# Fitting a nanobody to the greasy and charged surface of ClpS

How does a binder cover exposed hydrocarbon while accommodating the charges right beside it? That is the problem at this site on ClpS, the ATP-dependent Clp protease adapter protein from Helicobacter sp. 11S02629-2. Its strands offer isoleucines and backbone groups, a helix displays both an aromatic ring and a carboxylate, and a loop mixes acidic and basic side chains.

Target sequence: MTTNQSEKDEGLLTKNEAQNLKPSLYAVIIFNDNYTTMEFVVNMLMMIFDKDKTEANFIMMHIHTKGEGIGGIYPYDIAEYKLQAARDLAREAKEPLVLEIREVS

Starting nanobody: EVQLVESGGGVVQPGGSLRLSCAASGSVSGIEAMAWYRQAPGKQRELVALIYINGETLSADSVKGRFTISRVNAKDTVYLQMNSLRPEDTALYYCYMRRLDGHLVRKYWGQGTLVTVSS

Predicted complex (target, then binder):
Amino acid sequence: MTTNQSEKDEGLLTKNEAQNLKPSLYAVIIFNDNYTTMEFVVNMLMMIFDKDKTEANFIMMHIHTKGEGIGGIYPYDIAEYKLQAARDLAREAKEPLVLEIREVS
Amino acid sequence: EVQLVESGGGVVQPGGSLRLSCAASGSVSGIEAMAWYRQAPGKQRELVALIYINGETLSADSVKGRFTISRVNAKDTVYLQMNSLRPEDTALYYCYMRRLDGHLVRKYWGQGTLVTVSS
Repeated sequence: MTTNQSEKDEGLLTKNEAQNLKPSLYAVIIFNDNYTTMEFVVNMLMMIFDKDKTEANFIMMHIHTKGEGIGGIYPYDIAEYKLQAARDLAREAKEPLVLEIREVS
Repeated sequence: EVQLVESGGGVVQPGGSLRLSCAASGSVSGIEAMAWYRQAPGKQRELVALIYINGETLSADSVKGRFTISRVNAKDTVYLQMNSLRPEDTALYYCYMRRLDGHLVRKYWGQGTLVTVSS
């Protein structure tokens, strides 16, 4: 059995190559603050993150009680687009909302 | 196409427990989140609990400490462990899944499994 050396090399290279070819997923993280309105967060989740009203309200309350929450999980290009769209919406509404992207393993 | 199949509903006395299961059929990739919703007669459907692919969960305040959502090793199956059941938990429970299909977010609903908590 050649598992230790050749399988390690092929396995390592194959896994690295597979990971390099498969896009990682990214969570758009929304942080709580004492100034951004709950209505703004719900509307942002519906407009930008494709949530229905029921889920948007639950995510908003989760952010409020836990300090942060996930707006959505997407490939990098979509996550970055939605992050920037959410930042633009907050800036136009003069809300100090903070968002970031975190890689999901 | 993906189909969600719920099981585990039934009739139980107050204080009892049930475990709901939901399995996704077919070859499923790109699961972003799975969830349980419920709808009692004459009421709006409400989110009960949700689990993201990264393992983070959220749940309704009304069920915290009593209901636990879980997935097993990134499988296409989600569970809802319901403990300390109350009559107000009586509802049709729906499995829900969001998945990424390229740039599209696709949403799937199960047919529901009935939970009755009778006094």

All structures and outcomes here are computed predictions, not laboratory measurements. Residues are numbered sequentially along each chain, without an antibody numbering scheme. Every change is made to the running best, initially the starting nanobody.

## L50K and Y96V

The variant combining L50K in CDR2 and Y96V in CDR3 is predicted to lose much of its affinity. Both original residues only graze target E55, and the variant cannot be placed reliably on the target. Lysine might seem a natural partner for that glutamate, but with two changes and an uncertain structure, neither can be blamed alone.

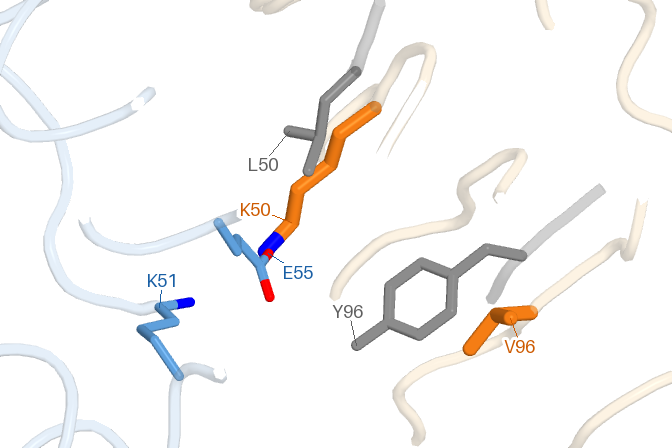
L50K and Y96V near target K51 and E55, with old side chains in gray, new ones in orange and target residues in blue. Throughout, dashed lines are the polar contacts of just the one model drawn; the text follows the consensus of the predictions, so the two can differ.

## H103Y

The model's verdict on H103Y is essentially unaltered binding. In CDR3, histidine rests on target I78, while the larger tyrosine also reaches P75. Elsewhere, binder L100 gains target L25, but binder N54 and R98 stop packing on target V104 and K51. The gains and losses may cancel, and histidine stays.

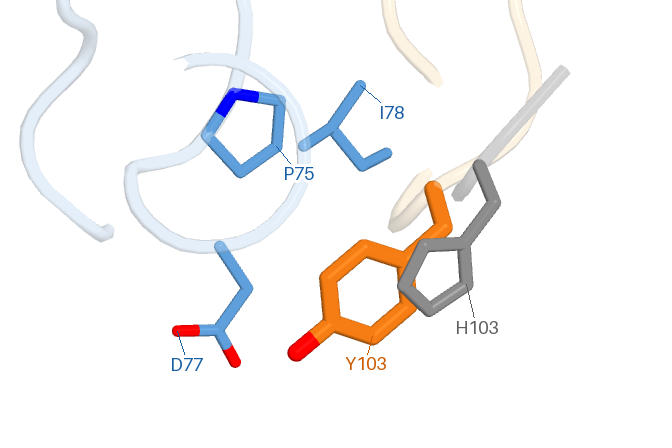
H103Y with target P75, D77 and I78.

## Y96E and L100F

Together, Y96E and L100F are predicted to be strongly affinity-reducing. Glutamate at 96 finds no lasting partner, and phenylalanine at 100 trades leucine's contact with target Y74 for L25 and P75. Binder K107 also loses its hydrogen bond to the backbone of target D50. A new carboxylate near target E55 could be repulsive, though the pair leaves the cause open.

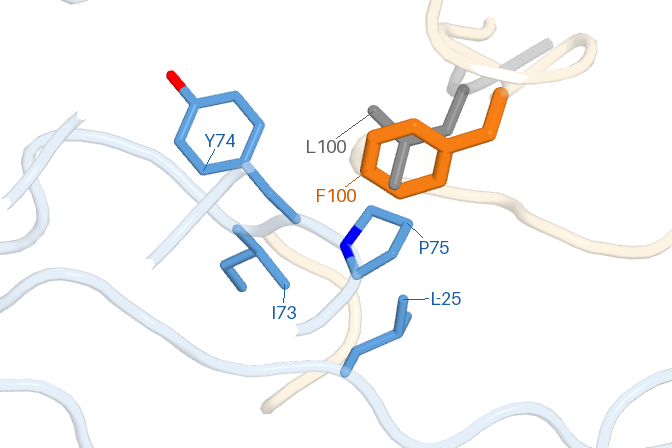
L100F with target L25, I73, Y74 and P75.

## N54Y

With N54Y, the modelled grip loosens. This CDR2 asparagine lies against target I73 and V104, whereas tyrosine touches I70 and I73. Binder E32 and Y52 lose their hydrogen bonds to the backbones of target I73 and I70, respectively, suggesting that the ring crowds its neighbors out of position.

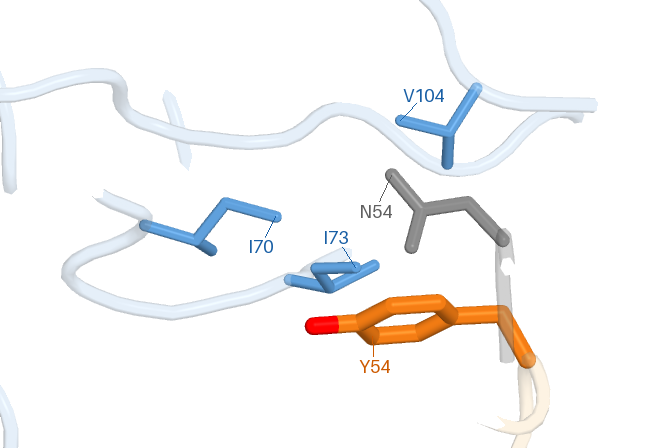
N54Y with target I70, I73 and V104.

## L58F

Versus the running best, L58F is predicted to be the weaker binder. The CDR2 leucine meets target F58 and H62 on the helix, and phenylalanine adds I59. Hydrogen bonds appear to target D52, E55 and H62, but binder E32 and Y52 again lose theirs to the strand backbone. The rigid ring may gain helix contact at the expense of the strand fit.

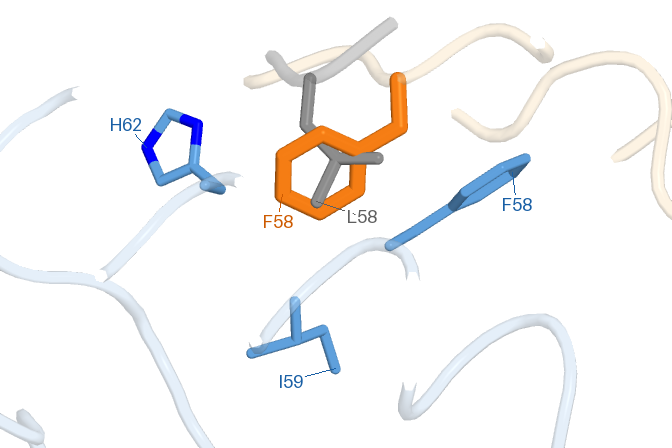
Binder L58F with target F58, I59 and H62.

## L58F and Y96Q

For L58F with Y96Q, the computed strength of binding shrinks sharply. Leucine's helix contacts and tyrosine's light touch on target E55 give way to an arrangement too uncertain to interpret. Since L58F alone costs less, Y96Q seems to add harm, at least in this combination.

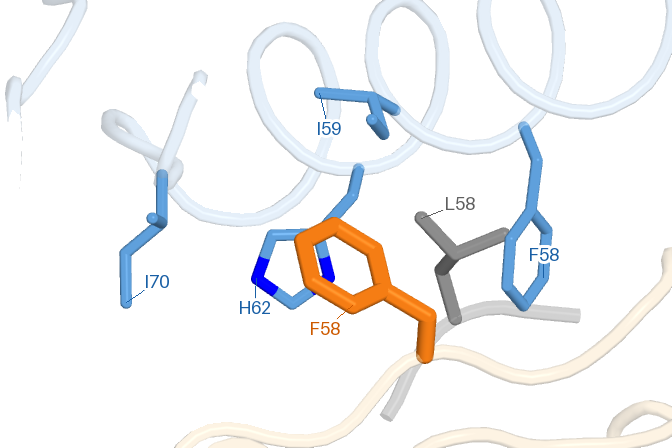
Binder L58F with target F58, I59, H62 and I70.

## Y52M

The Y52M variant is expected to keep about the affinity of the running best. In CDR2, methionine preserves tyrosine's packing on target I70 and I73 but lacks its hydrogen bond to the I70 backbone. Binder E32 also loses its backbone bond, while binder Y37 gains a hydrogen bond to target D52. Those backbone bonds thus appear dispensable in some settings, but with no clear benefit, tyrosine stays.

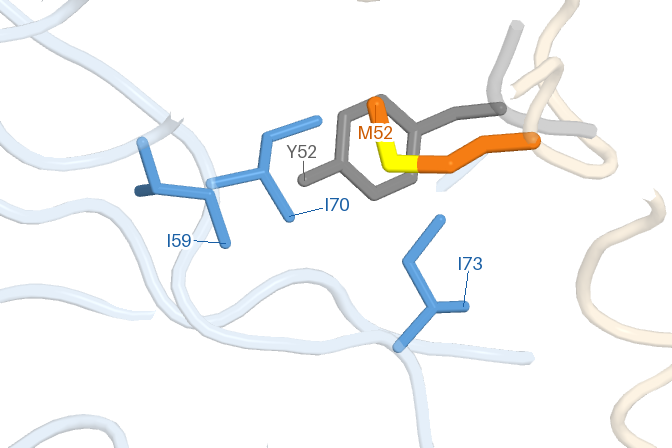
Y52M with target I59, I70 and I73.

## E32F

For E32F, the model reports severely impaired binding. The CDR1 glutamate packs on target I73 and hydrogen-bonds to its backbone, but with phenylalanine no dependable binding arrangement emerges. A bulky, nonpolar ring may be a poor match here, although there are no trustworthy contacts to confirm it.

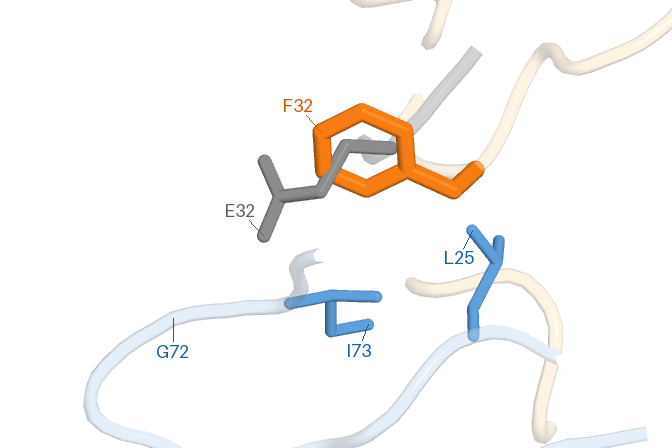
E32F with target L25, G72 and I73.

## E32R

E32R is predicted to be affinity-reducing. Arginine retains both the packing and the backbone hydrogen bond at target I73, so the contacts do not explain the decline. Taken with E32F, it suggests a preference for glutamate's negative charge or smaller size.

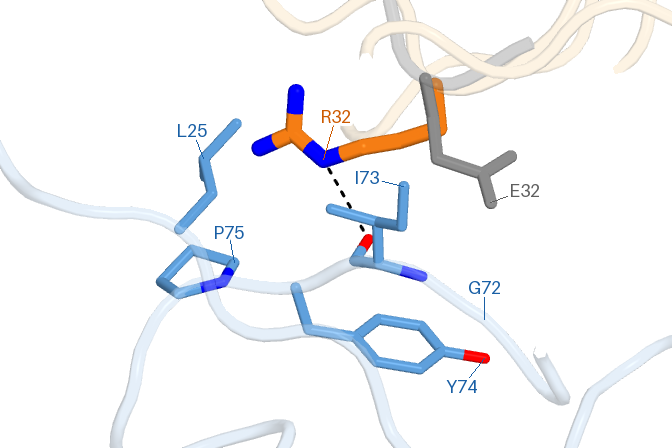
E32R with target L25, G72, I73, Y74 and P75.

## Y52N

The predicted hold of Y52N on the target slackens. Where tyrosine covers target I70 and I73, asparagine only brushes I70, and backbone hydrogen bonds to target I70, I73 and D50 disappear. Since methionine is tolerated, this position probably needs enough hydrophobic bulk to span both isoleucines.

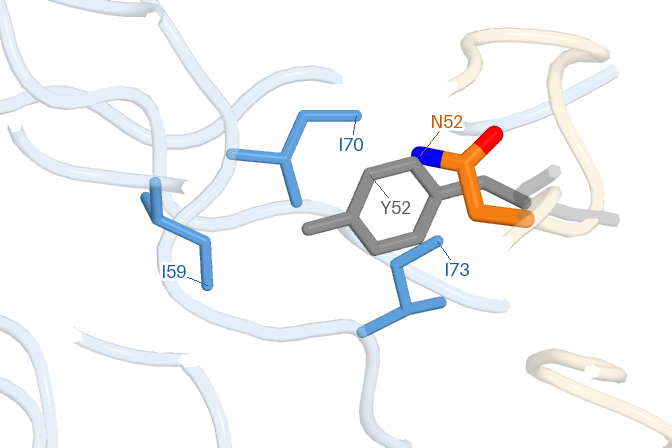
Y52N with target I59, I70 and I73.

## L50S

Compared with the running best, L50S probably binds more weakly in the model. Serine, like leucine, makes only glancing contact with target E55, so the interface offers no explanation. Leucine may instead support the nanobody's own binding surface.

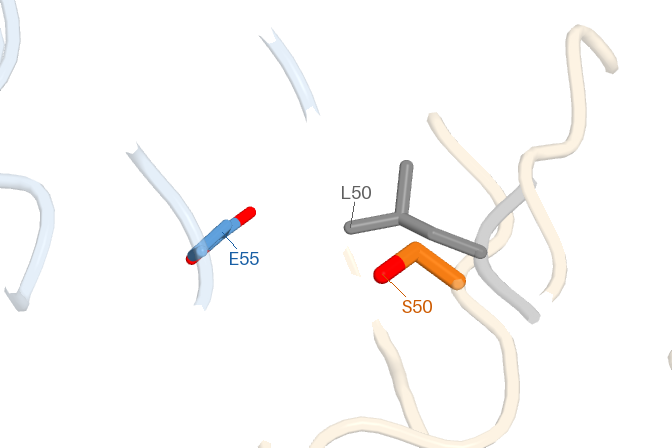
L50S with target E55.

## L100V

With L100V, the predicted strength of binding holds about steady. The shorter valine touches target P75 instead of Y74, apparently exchanging one modest hydrophobic contact for another. The running best keeps leucine.

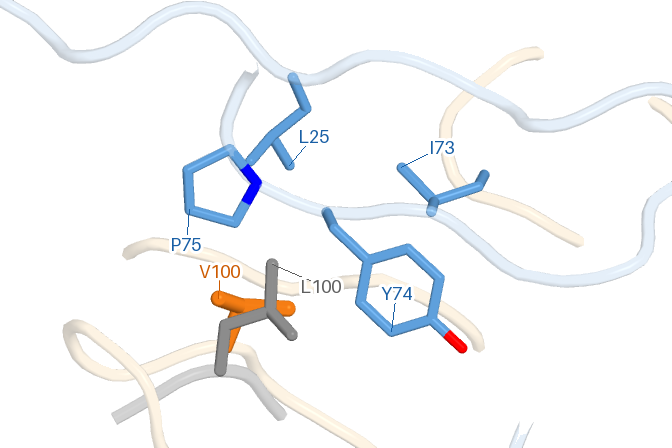
L100V with target L25, I73, Y74 and P75.

## Y52W and E56Y

The Y52W and E56Y variant is expected to lose affinity. Tryptophan still covers target I70 and I73, and the new tyrosine at 56 touches I70 just as glutamate does. The larger CDR2 side chains reach no new partners, and position 52 loses its hydrogen bond to the I70 backbone. Crowding is plausible, but the two effects cannot be separated.

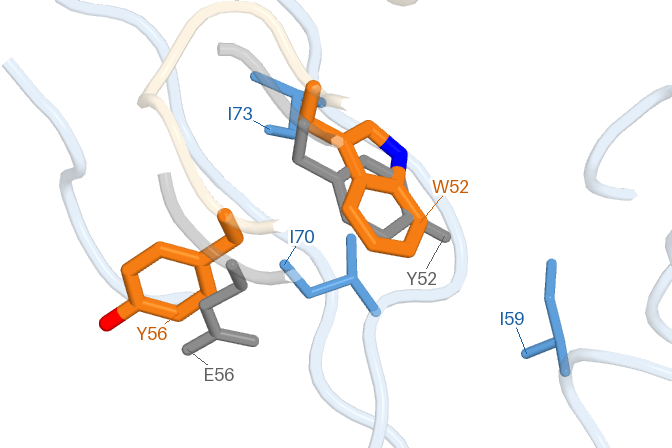
Y52W and E56Y with target I59, I70 and I73.

## L58M

The model returns improved binding for L58M. Methionine keeps leucine's contacts with target F58 and H62 and adds I59, although binder A60 loses touch with target F58. Phenylalanine reaches the same three residues, but methionine does so with the strand hydrogen bonds intact, probably because its unbranched chain can bend to fit. This variant becomes the running best.

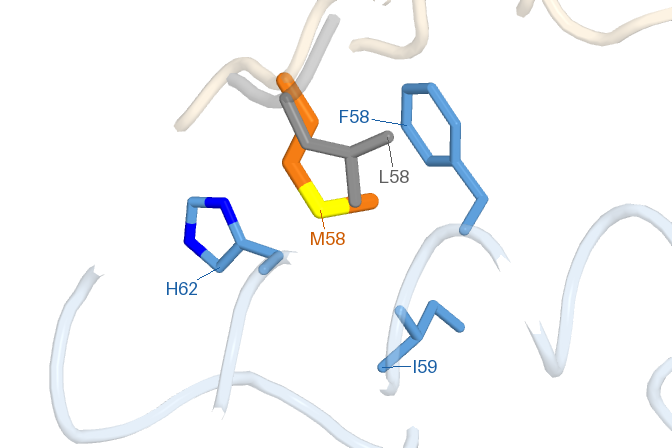
Binder L58M with target F58, I59 and H62.

## H103Y on the L58M background

In this setting, H103Y is predicted to be roughly affinity-neutral. Tyrosine keeps histidine's contact with target I78 and adds a hydrogen bond to D77, while binder V105 slips off target D50. The new bond may merely replace bonds to water, and the change is not carried forward.

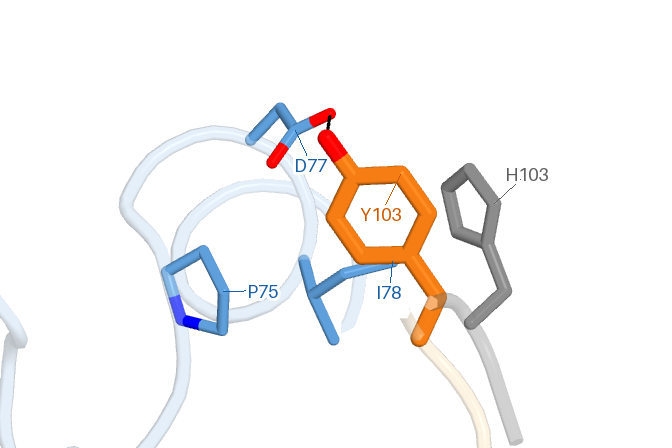
H103Y with target P75, D77 and I78.

## S59L and R98S

With S59L and R98S, the modelled grip tightens. At CDR2 position 59, leucine skims target F58 much as serine does. In CDR3, R98 forms a salt bridge with target E55 but also presses against the positively charged K51, whereas serine has no persistent target contact.

The surrounding polar contacts reorganize. Binder E32 now forms a salt bridge with target K51, and target E55 gains both a salt bridge from binder K107 and a hydrogen bond from binder Y96. Removing arginine plausibly relieves repulsion and makes room for these partners, but neither change is tested alone. Both are carried forward.

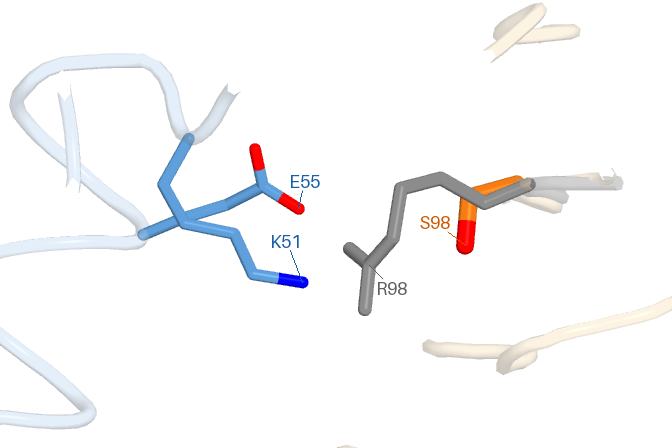
R98S with target K51 and E55.

## The resulting nanobody

The best design overall carries L58M, S59L and R98S. Its predicted binding is far better than that of the starting nanobody, and its interface is modelled with confidence.

Final sequence: EVQLVESGGGVVQPGGSLRLSCAASGSVSGIEAMAWYRQAPGKQRELVALIYINGETMLADSVKGRFTISRVNAKDTVYLQMNSLRPEDTALYYCYMSRLDGHLVRKYWGQGTLVTVSS

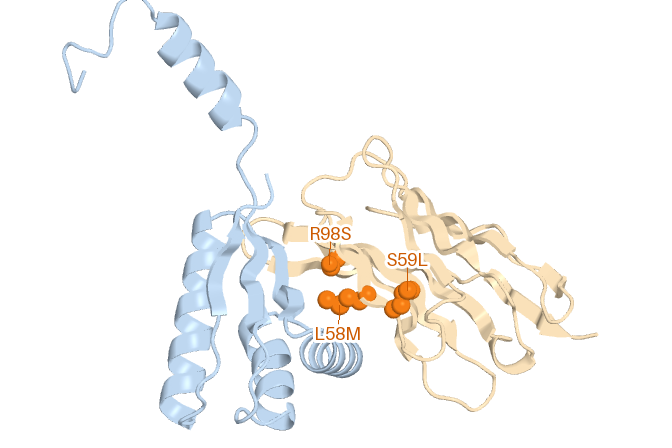
The whole final complex, with the target in pale blue, the binder in pale orange and side chains that differ from the start as orange spheres.

## What this target wants

On the strands, the predictions favor hydrophobic cover for target I70 and I73. Binder position 52 can supply it with tyrosine or methionine, flanked by I53 and E56, while position 54 does better with compact asparagine than with tyrosine. On the helix, they favor flexible methionine at binder position 58 against target F58, I59 and H62, with framework L47 alongside.

Among the charges, the favored arrangement pairs binder E32 with target K51, and binder Y96 and K107 with target E55. It comes with a small, neutral serine at 98, supported only in combination with L59. The CDR3 contacts near target P75 and I78 look more forgiving, accepting leucine or valine at 100 and histidine or tyrosine at 103.

The predictions argue against phenylalanine or arginine at binder position 32, a small polar residue at 52 and phenylalanine at 58. They also caution against replacing binder L50 or Y96, even though Y96 is only ever changed alongside another residue. Both hardly touch the target at the start, yet every variant that replaces either is predicted to bind more weakly.